# Substitutions in a minibinder against an actinomycete thioesterase domain-containing protein

Target sequence: MTDTDHNFLTTIGAPLPQADDGHATLTMDADDRHLNDAGTVHGGLLATLVDTTMGAAILSVVDDETPATSQLTVTYLRPGKPGPLTVTATVRKRGDRLTICEAEVKQDGKSLVHALATFALKEN

Starting binder sequence: MSLFDLSENEVVTTDVDQYFRFDEDGNLVILHKLTINFYRRDGDTITLLKTETEFSRFEVPLD

Backbone model:
């Protein structure tokens, strides 16, 4: 009964990103549960991975604040397939009301997606 | 301060302009212009207080 309380990242099998000094990385194996009906990696999964990795990058440079995504632009460049995905994210600028981040997902050395996003920081 | 601290008189807008082109080497380049405008609303009057602009250039290497 109580083991049904899973967060979204645990449900999709995404590990915690490694983050330091406004940079974050995440490596994940995509498998059958992550595919769309065409057998390629679901675009929503890729969006989730860049969003979570950018959030981790922000957490590495803030104190007692939680990032919340306000705008996410994802550009899908190539289809993903089962196997290792590598996500990298960087905090570009801490603006007045919004923090700006970029991210990329690679597979086999090729870019699958690029992301540009804005986050609002919420004090804990 | 963040969006969570906006008062009823504050308005923040975002615009993302995205462009695709090829560079001299034939690489696909994605260009973004992110514009964040900050306004104060006083009744029917809206005053622009500040604009933040960020440009991003992302190159997609050819294989």
């Amino acid at each position: 009964m109580t083991d049904t309380d899973h967060n979204f990242l645990t449900t999709i099998g995404a590990p915690l990103p490694q983050a330091d000094d406004g940079h974050a990385t995440l490596t994940m194996d995509a498998d059958d549960r992550h595919l769309n009906d065409a057998g390629t990696v679901h675009g929503g999964l890729l969006a989730t991975l860049v969003d979570t990795t950018m959030g981790a990058a922000i957490l590495s440079v803030v104190d007692d604040e939680t990032p919340a995504t306000s705008q996410l632009t994802v550009t899908y460049l190539r289809p993903g397939k089962p196997g290792p995905l590598t996500v990298t994210a960087t905090v570009r600028k801490r603006g007045d009301r919004l923090t700006i981040c970029e991210a990329e997902v690679k597979q086999d050395g090729k870019s699958l997606v690029h992301a540009l996003a804005t986050f609002a920081l919420k004090e804990n | 301060m963040s969006l969570f601290d906006l008062s009823e008189n504050e308005v923040v807008t975002t615009d993302v302009d995205q462009y695709f082109r090829f560079d001299e080497d034939g690489n696909l380049v994605i260009l973004h212009k992110l514009t964040i405008n900050f306004y104060r609303r006083d009744g029917d009057t809206i005053t622009l207080l500040k604009t933040e602009t960020e440009f991003s250039r992302f190159e997609v290497p050819l294989d």

The target is a thioesterase domain-containing protein from Actinomycetes, or possibly one domain of it. Its site lies mostly on strands, combining hydrophobic L98, I100 and L116 with polar T75, R92, E102 and H114, and an adjoining loop carries D96 and R97. The 63-residue binder meets this surface with four strands and its terminal loops.

All structures and binding outcomes are predictions, with no experiment behind them. Each design is built on and compared with the incumbent, the best design so far.

## S2E, E52L and S56D

With S2E, E52L and S56D in place, the target is predicted to be engaged worse than by the starting binder. In that incumbent, S2 on strand 1 hydrogen-bonds to target R97 and L121, while E52 and S56 on strand 4 bond to the target's D96 backbone and E102, respectively. The variant has no reliable pose. Repulsion between D56 and target E102 is plausible, but no substitution is isolated.

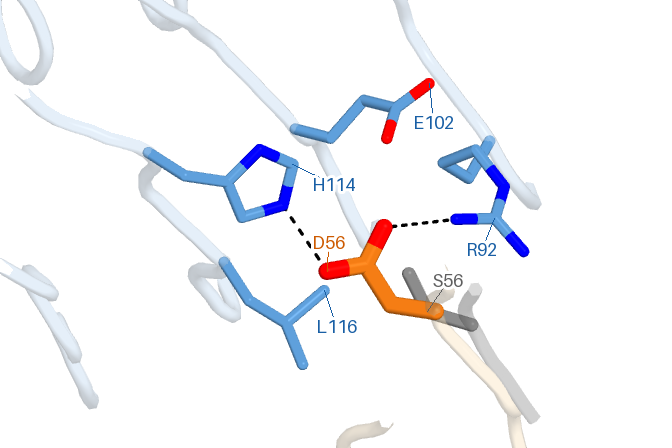
S56D near target R92, E102, H114 and L116, with the old side chain gray, the new one orange and target residues blue. The close-ups each come from a single predicted structure, whose polar contacts are dashed; only those that persist from model to model count as bonds in the text.

## F58T

The prediction for F58T is a probable loss in affinity. Binder F58, on strand 4, rests against target E104 and H114. The threonine variant cannot be placed with confidence, and a small polar side chain presumably covers less of that surface than the ring does.

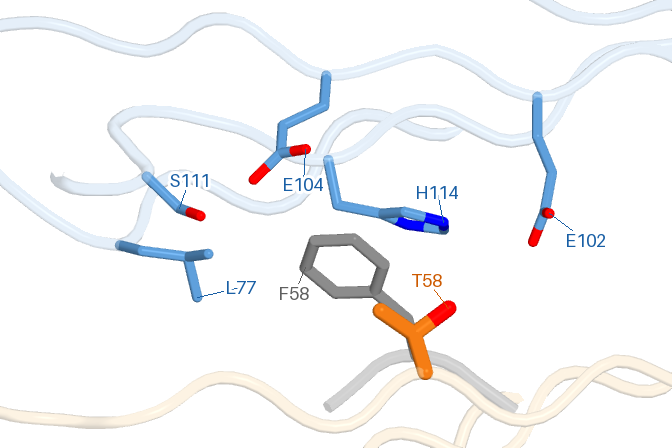
F58T laid onto the incumbent's pose, with target L77, E104, S111 and H114.

## F4E, F20V and E54M

Introducing F4E, F20V and E54M leaves predicted affinity about unchanged, and the incumbent stays. Binder position 4 loses its packing against target A68, A120, L121 and K122, position 20 loses target T75, and binder S2 also disengages. On strand 4, M54 still lies against target R92 and I100 but lacks glutamate's salt bridge to R92. Either these losses matter little or the methionine offsets them.

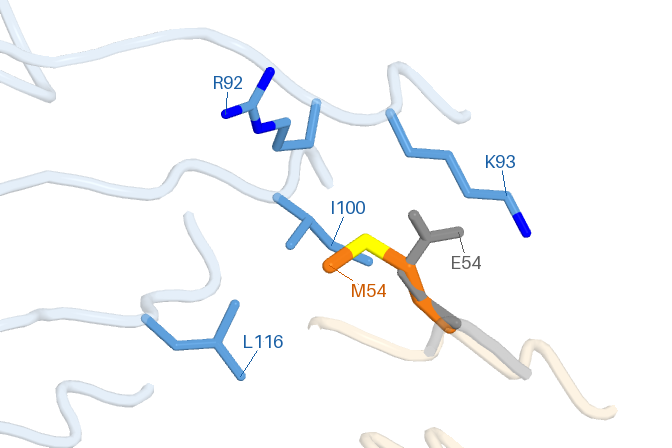
E54M with target R92, K93, I100 and L116.

## L3Q, D5R and T53S

With L3Q, D5R and T53S in place, modelled engagement is about as good as the incumbent's, and none is retained. Binder L3 on strand 1 originally contacts target L98 and A120, whereas D5 and T53 only graze target R97 and K93. None of the replacements holds a steady contact. Elsewhere, binder L34 gains target L116 and binder E54 pairs with target K93, which may compensate.

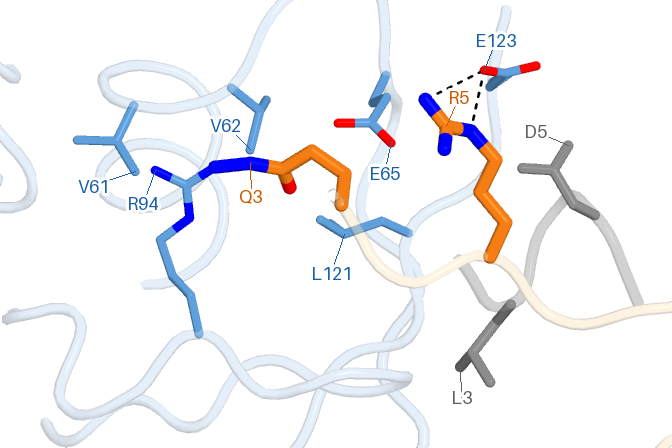
L3Q and D5R, with the old binder laid onto the new pose, near target V61, V62, E65, R94, L121 and E123.

## E52Y

For E52Y, the computed result is probably no real difference, so the incumbent stands. Binder E52 lies against target G95 and D96, bonding to the D96 backbone despite their like charges. Tyrosine removes that charge conflict, but its pose is too uncertain for contacts to explain the result.

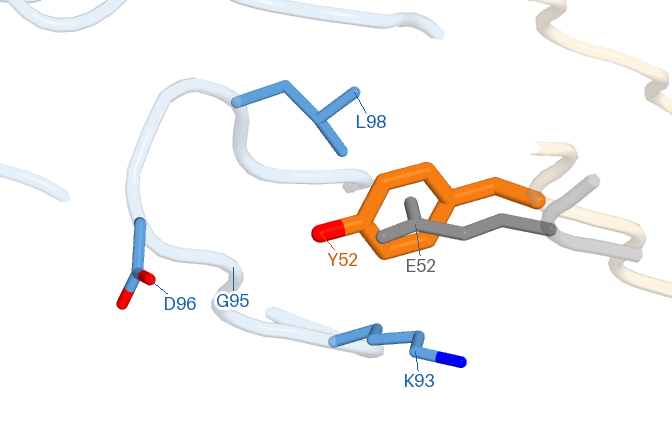
E52Y with target K93, G95, D96 and L98.

## M1L, F58W and P61Q

Introducing M1L, F58W and P61Q decreases predicted affinity. In the incumbent's terminal loops, M1 touches target R97 and the P61 backbone bonds to target R78. Tryptophan may be too bulky for the place F58 occupies beside target E104 and H114, although the unresolved pose and simultaneous changes leave the cause open.

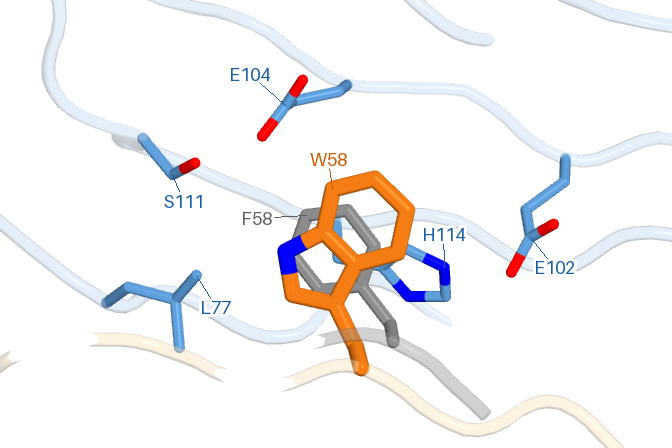
F58W with target L77, E104, S111 and H114.

## F58Q

With F58Q in place, the target is expected to be engaged worse than by the incumbent. Glutamine could in principle hydrogen-bond to target E104 or H114, yet no dependable pose emerges. Together with F58T, this suggests that the patch prefers a flat, nonpolar ring to a polar partner.

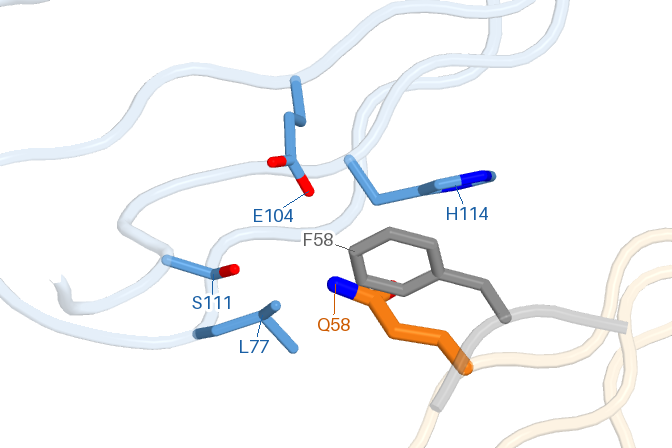
F58Q with target L77, E104, S111 and H114.

## H32V

The modelled effect of H32V is probably weaker binding. Binder H32, on strand 3, sits against target L116, and the variant's placement is uncertain. Valine is more hydrophobic, but its short, branched shape may be a poor substitute for the imidazole ring.

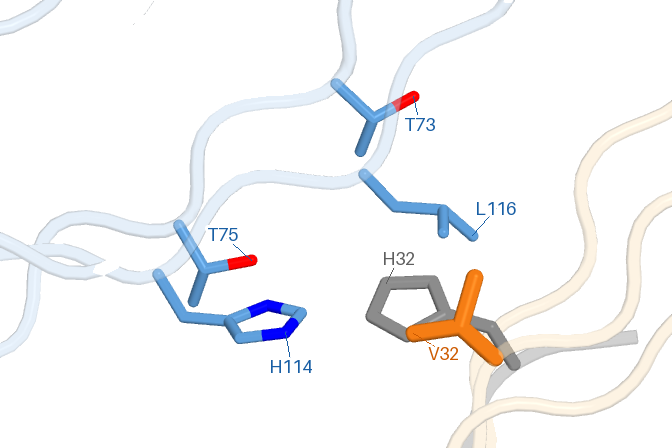
H32V laid onto the incumbent's pose, with target T73, T75, H114 and L116.

## L34Y

Introducing L34Y lowers computed affinity. Binder L34, also on strand 3, fits against target I100 and T118. The variant yields no trustworthy pose; a larger ring with a hydroxyl probably crowds a space suited to leucine.

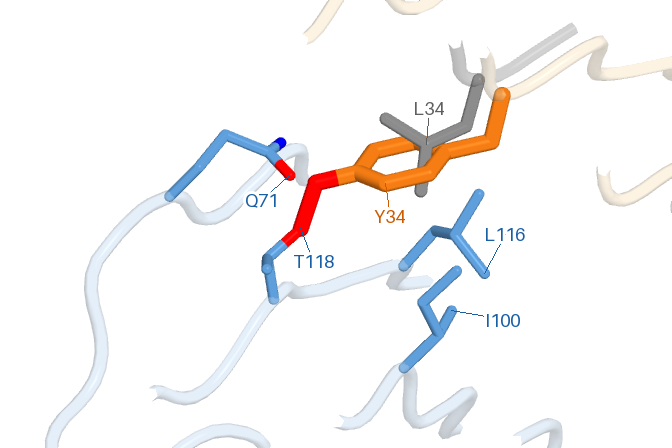
L34Y with target Q71, I100, L116 and T118.

## P61D

With P61D in place, predicted engagement roughly matches the incumbent's, and proline is kept. The hydrogen bond to target R78 survives, as it comes from the binder's backbone. Nearby, binder D63 trades a salt bridge with target R78 for a backbone hydrogen bond to target K110, suggesting an adaptable tail.

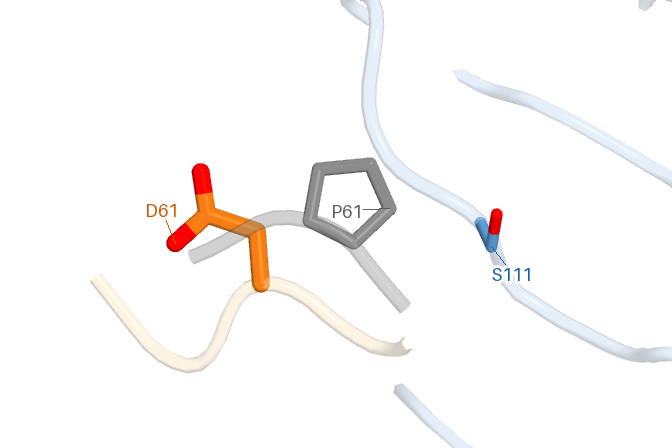
P61D with target S111.

## E54Y

The prediction for E54Y is a probable gain in affinity, and this design becomes the incumbent. Tyrosine gives up the salt bridge to target R92 but keeps the packing against R92 and I100, extends it to target L116 and hydrogen-bonds to target E102. The ring and hydroxyl appear to suit this mixed nonpolar and charged patch. The gain comes even though binder F55 loses its backbone bond to target R92 and binder D63 its salt bridge to target R78.

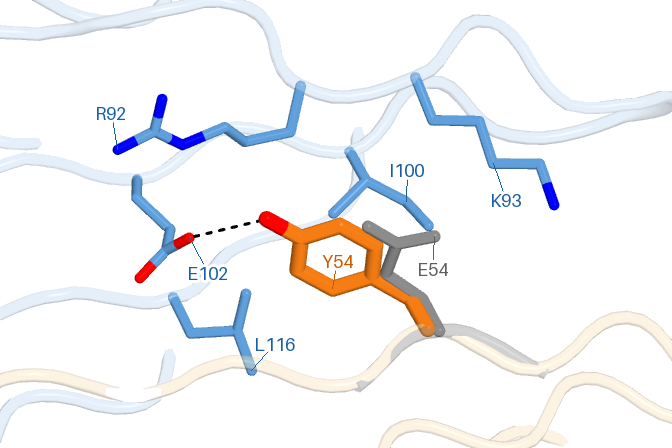
E54Y with target R92, K93, I100, E102 and L116.

## H32D

Introducing H32D decreases expected affinity relative to the new incumbent. Aspartate still touches target L116, but binder S2, L3 and F4 each lose a contact. A charge beside leucine is probably unfavorable, and, like valine, aspartate lacks histidine's ring and reach.

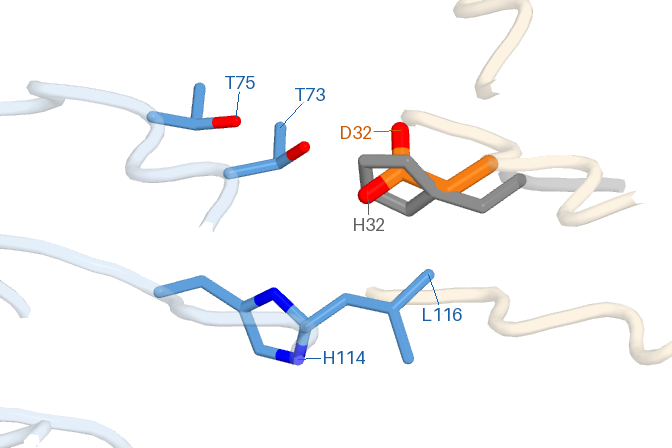
H32D with target T73, T75, H114 and L116.

## E10D

With E10D in place, modelled engagement is worse than the incumbent's. Binder E10, on strand 2, forms a salt bridge with target R97, whereas D10 has no lasting target contact. Binder S2 also loses its backbone bond to R97. Because the charge is unchanged, the likely cause is a side chain one methylene too short.

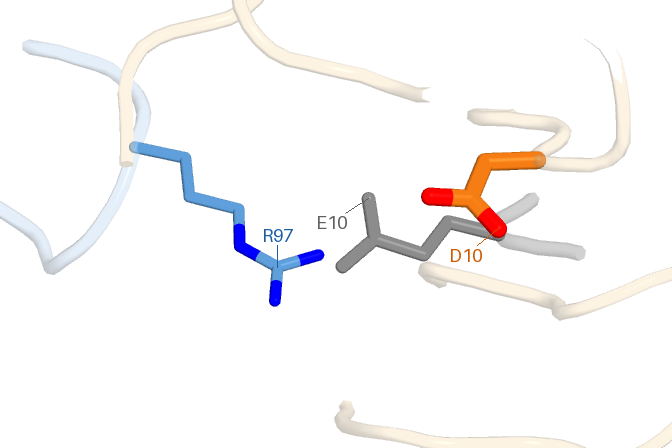
E10D with target R97.

## F20W, L34F and F58D

For F20W, L34F and F58D, the computed result is probably a large loss in affinity. The original residues pack against target T75 (binder F20), I100 and T118 (binder L34), and E104, S111 and H114 (binder F58). The variant has no credible pose. Crowding at position 34 and an acid beside target E104 would both fit earlier designs, but their effects cannot be separated.

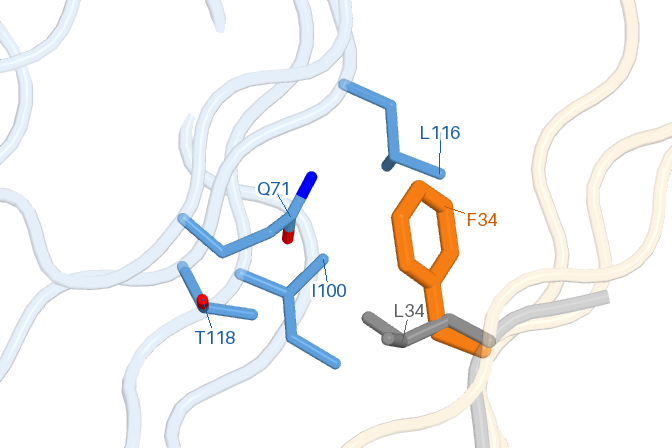
L34F laid onto the incumbent's pose, with target Q71, I100, L116 and T118.

## L34A

Introducing L34A sharply decreases predicted affinity. Alanine removes most of the side chain that meets target I100 and T118, and the binder is no longer reliably placed. Since tyrosine also fares worse, the position seems to need a hydrophobic group of intermediate size.

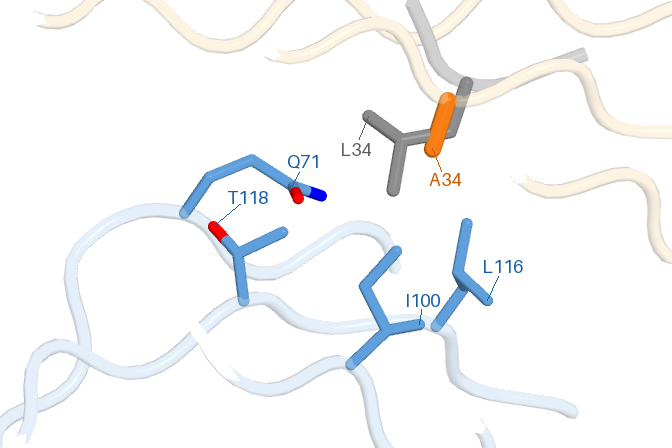
L34A with target Q71, I100, L116 and T118.

## V16L, E52Q and T53E

With V16L, E52Q and T53E in place, predicted engagement is far worse than the incumbent's. Two marginal positions gain contacts: binder L16 meets target T73, and the E53 backbone bonds to target K93. However, Q52 loses the bond to the target's D96 backbone and only brushes that loop, while binder M1 and S2 lose contacts with target R97. A looser hold on the loop may contribute, but the contacts do not explain so large a loss.

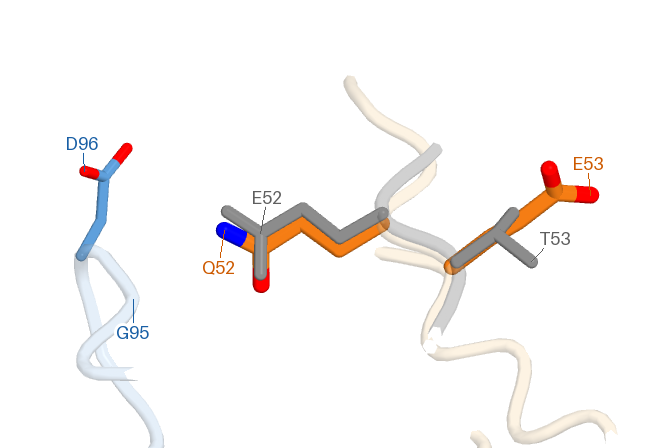
E52Q and T53E with target G95 and D96.

## K50E

The modelled effect of K50E is probably stronger binding, and it joins E54Y in the incumbent. On strand 4, lysine pairs with target D96; glutamate instead pairs with target R97, while remaining close to the like charge of D96. Binder M1, V12 and T14 gain contacts with target D96, R97 and Q71, respectively, as binder S2 loses others. The arginine appears to be the better partner, although these rearrangements may contribute.

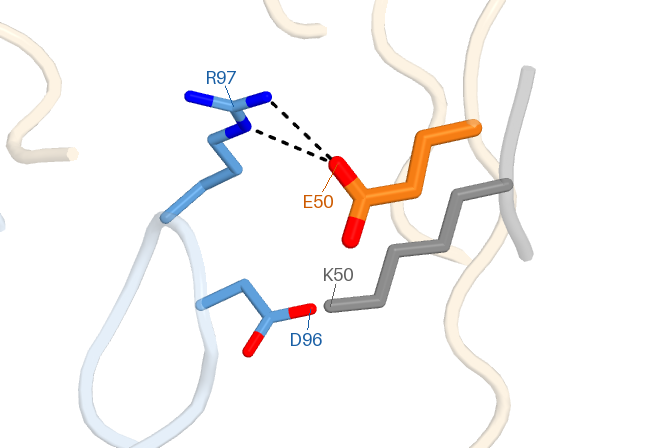
K50E with target D96 and R97.

## D5I, R40E and L49V

Introducing D5I, R40E and L49V increases predicted affinity, and all three are carried forward. None of the original residues contacts the target steadily. Now E40 on strand 3 forms a salt bridge with target R97, V49 grazes it, and I5 remains unengaged. Binder E10 also pairs with R97 again, while the binder's first three residues lose contacts. The charge reversal at position 40 is the most plausible contributor, but it is not tested alone.

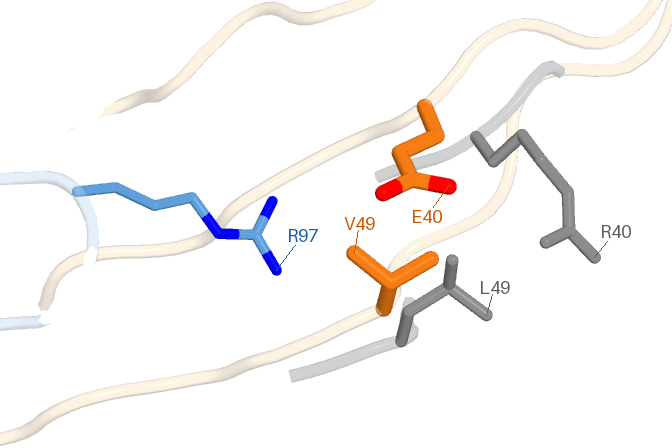
R40E and L49V with target R97.

## F38L

With F38L in place, computed engagement is about equal to the incumbent's, so phenylalanine stays. On strand 3, F38 lies against target R97 and L98, whereas leucine reaches only R97. Binder E40 loses its salt bridge, but binder E52 gains one with target K93 and binder L6 meets R97, changes that may balance.

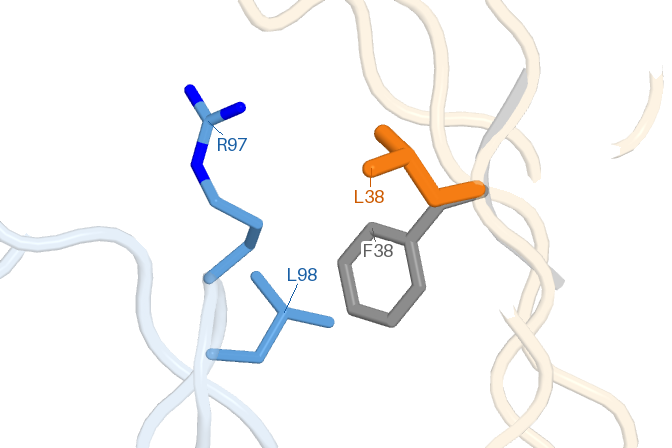
F38L with target R97 and L98.

## Final design

The best design overall carries D5I, R40E, L49V, K50E and E54Y. It is predicted to bind far better than the starting binder, through a confidently modelled interface.

Final binder sequence: MSLFILSENEVVTTDVDQYFRFDEDGNLVILHKLTINFYERDGDTITLVETETYFSRFEVPLD

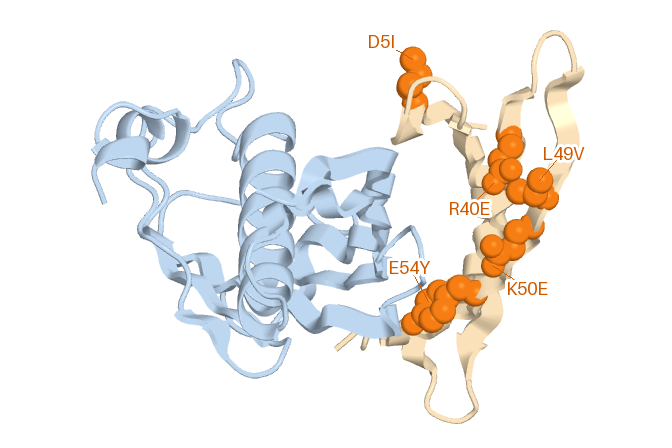
The final complex, with the target pale blue, the binder pale orange and side chains that differ from the start as orange spheres.

## What the target wants from a binder

Against the target's strands, the predictions favor closely fitted side chains on binder strands 3 and 4. These are leucine at position 34 against target I100, histidine at 32 against target L116, and phenylalanine at 58 across target E104, S111 and H114. At position 54 they favor tyrosine, whose ring covers target R92, I100 and L116 while it hydrogen-bonds to target E102.

At the target's loop, they favor acids long enough to reach R97, supplied by binder glutamates 10, 40 and 50. The evidence is direct for positions 10 and 50 and comes from a combined design for position 40. Binder positions 38 and 61 appear more permissive, accepting leucine and aspartate, respectively, and several N-terminal contacts seem dispensable.

The predictions argue against alanine or a bulky aromatic at binder position 34, valine or aspartate at 32, polar replacements at 58, and a shorter acid at 10.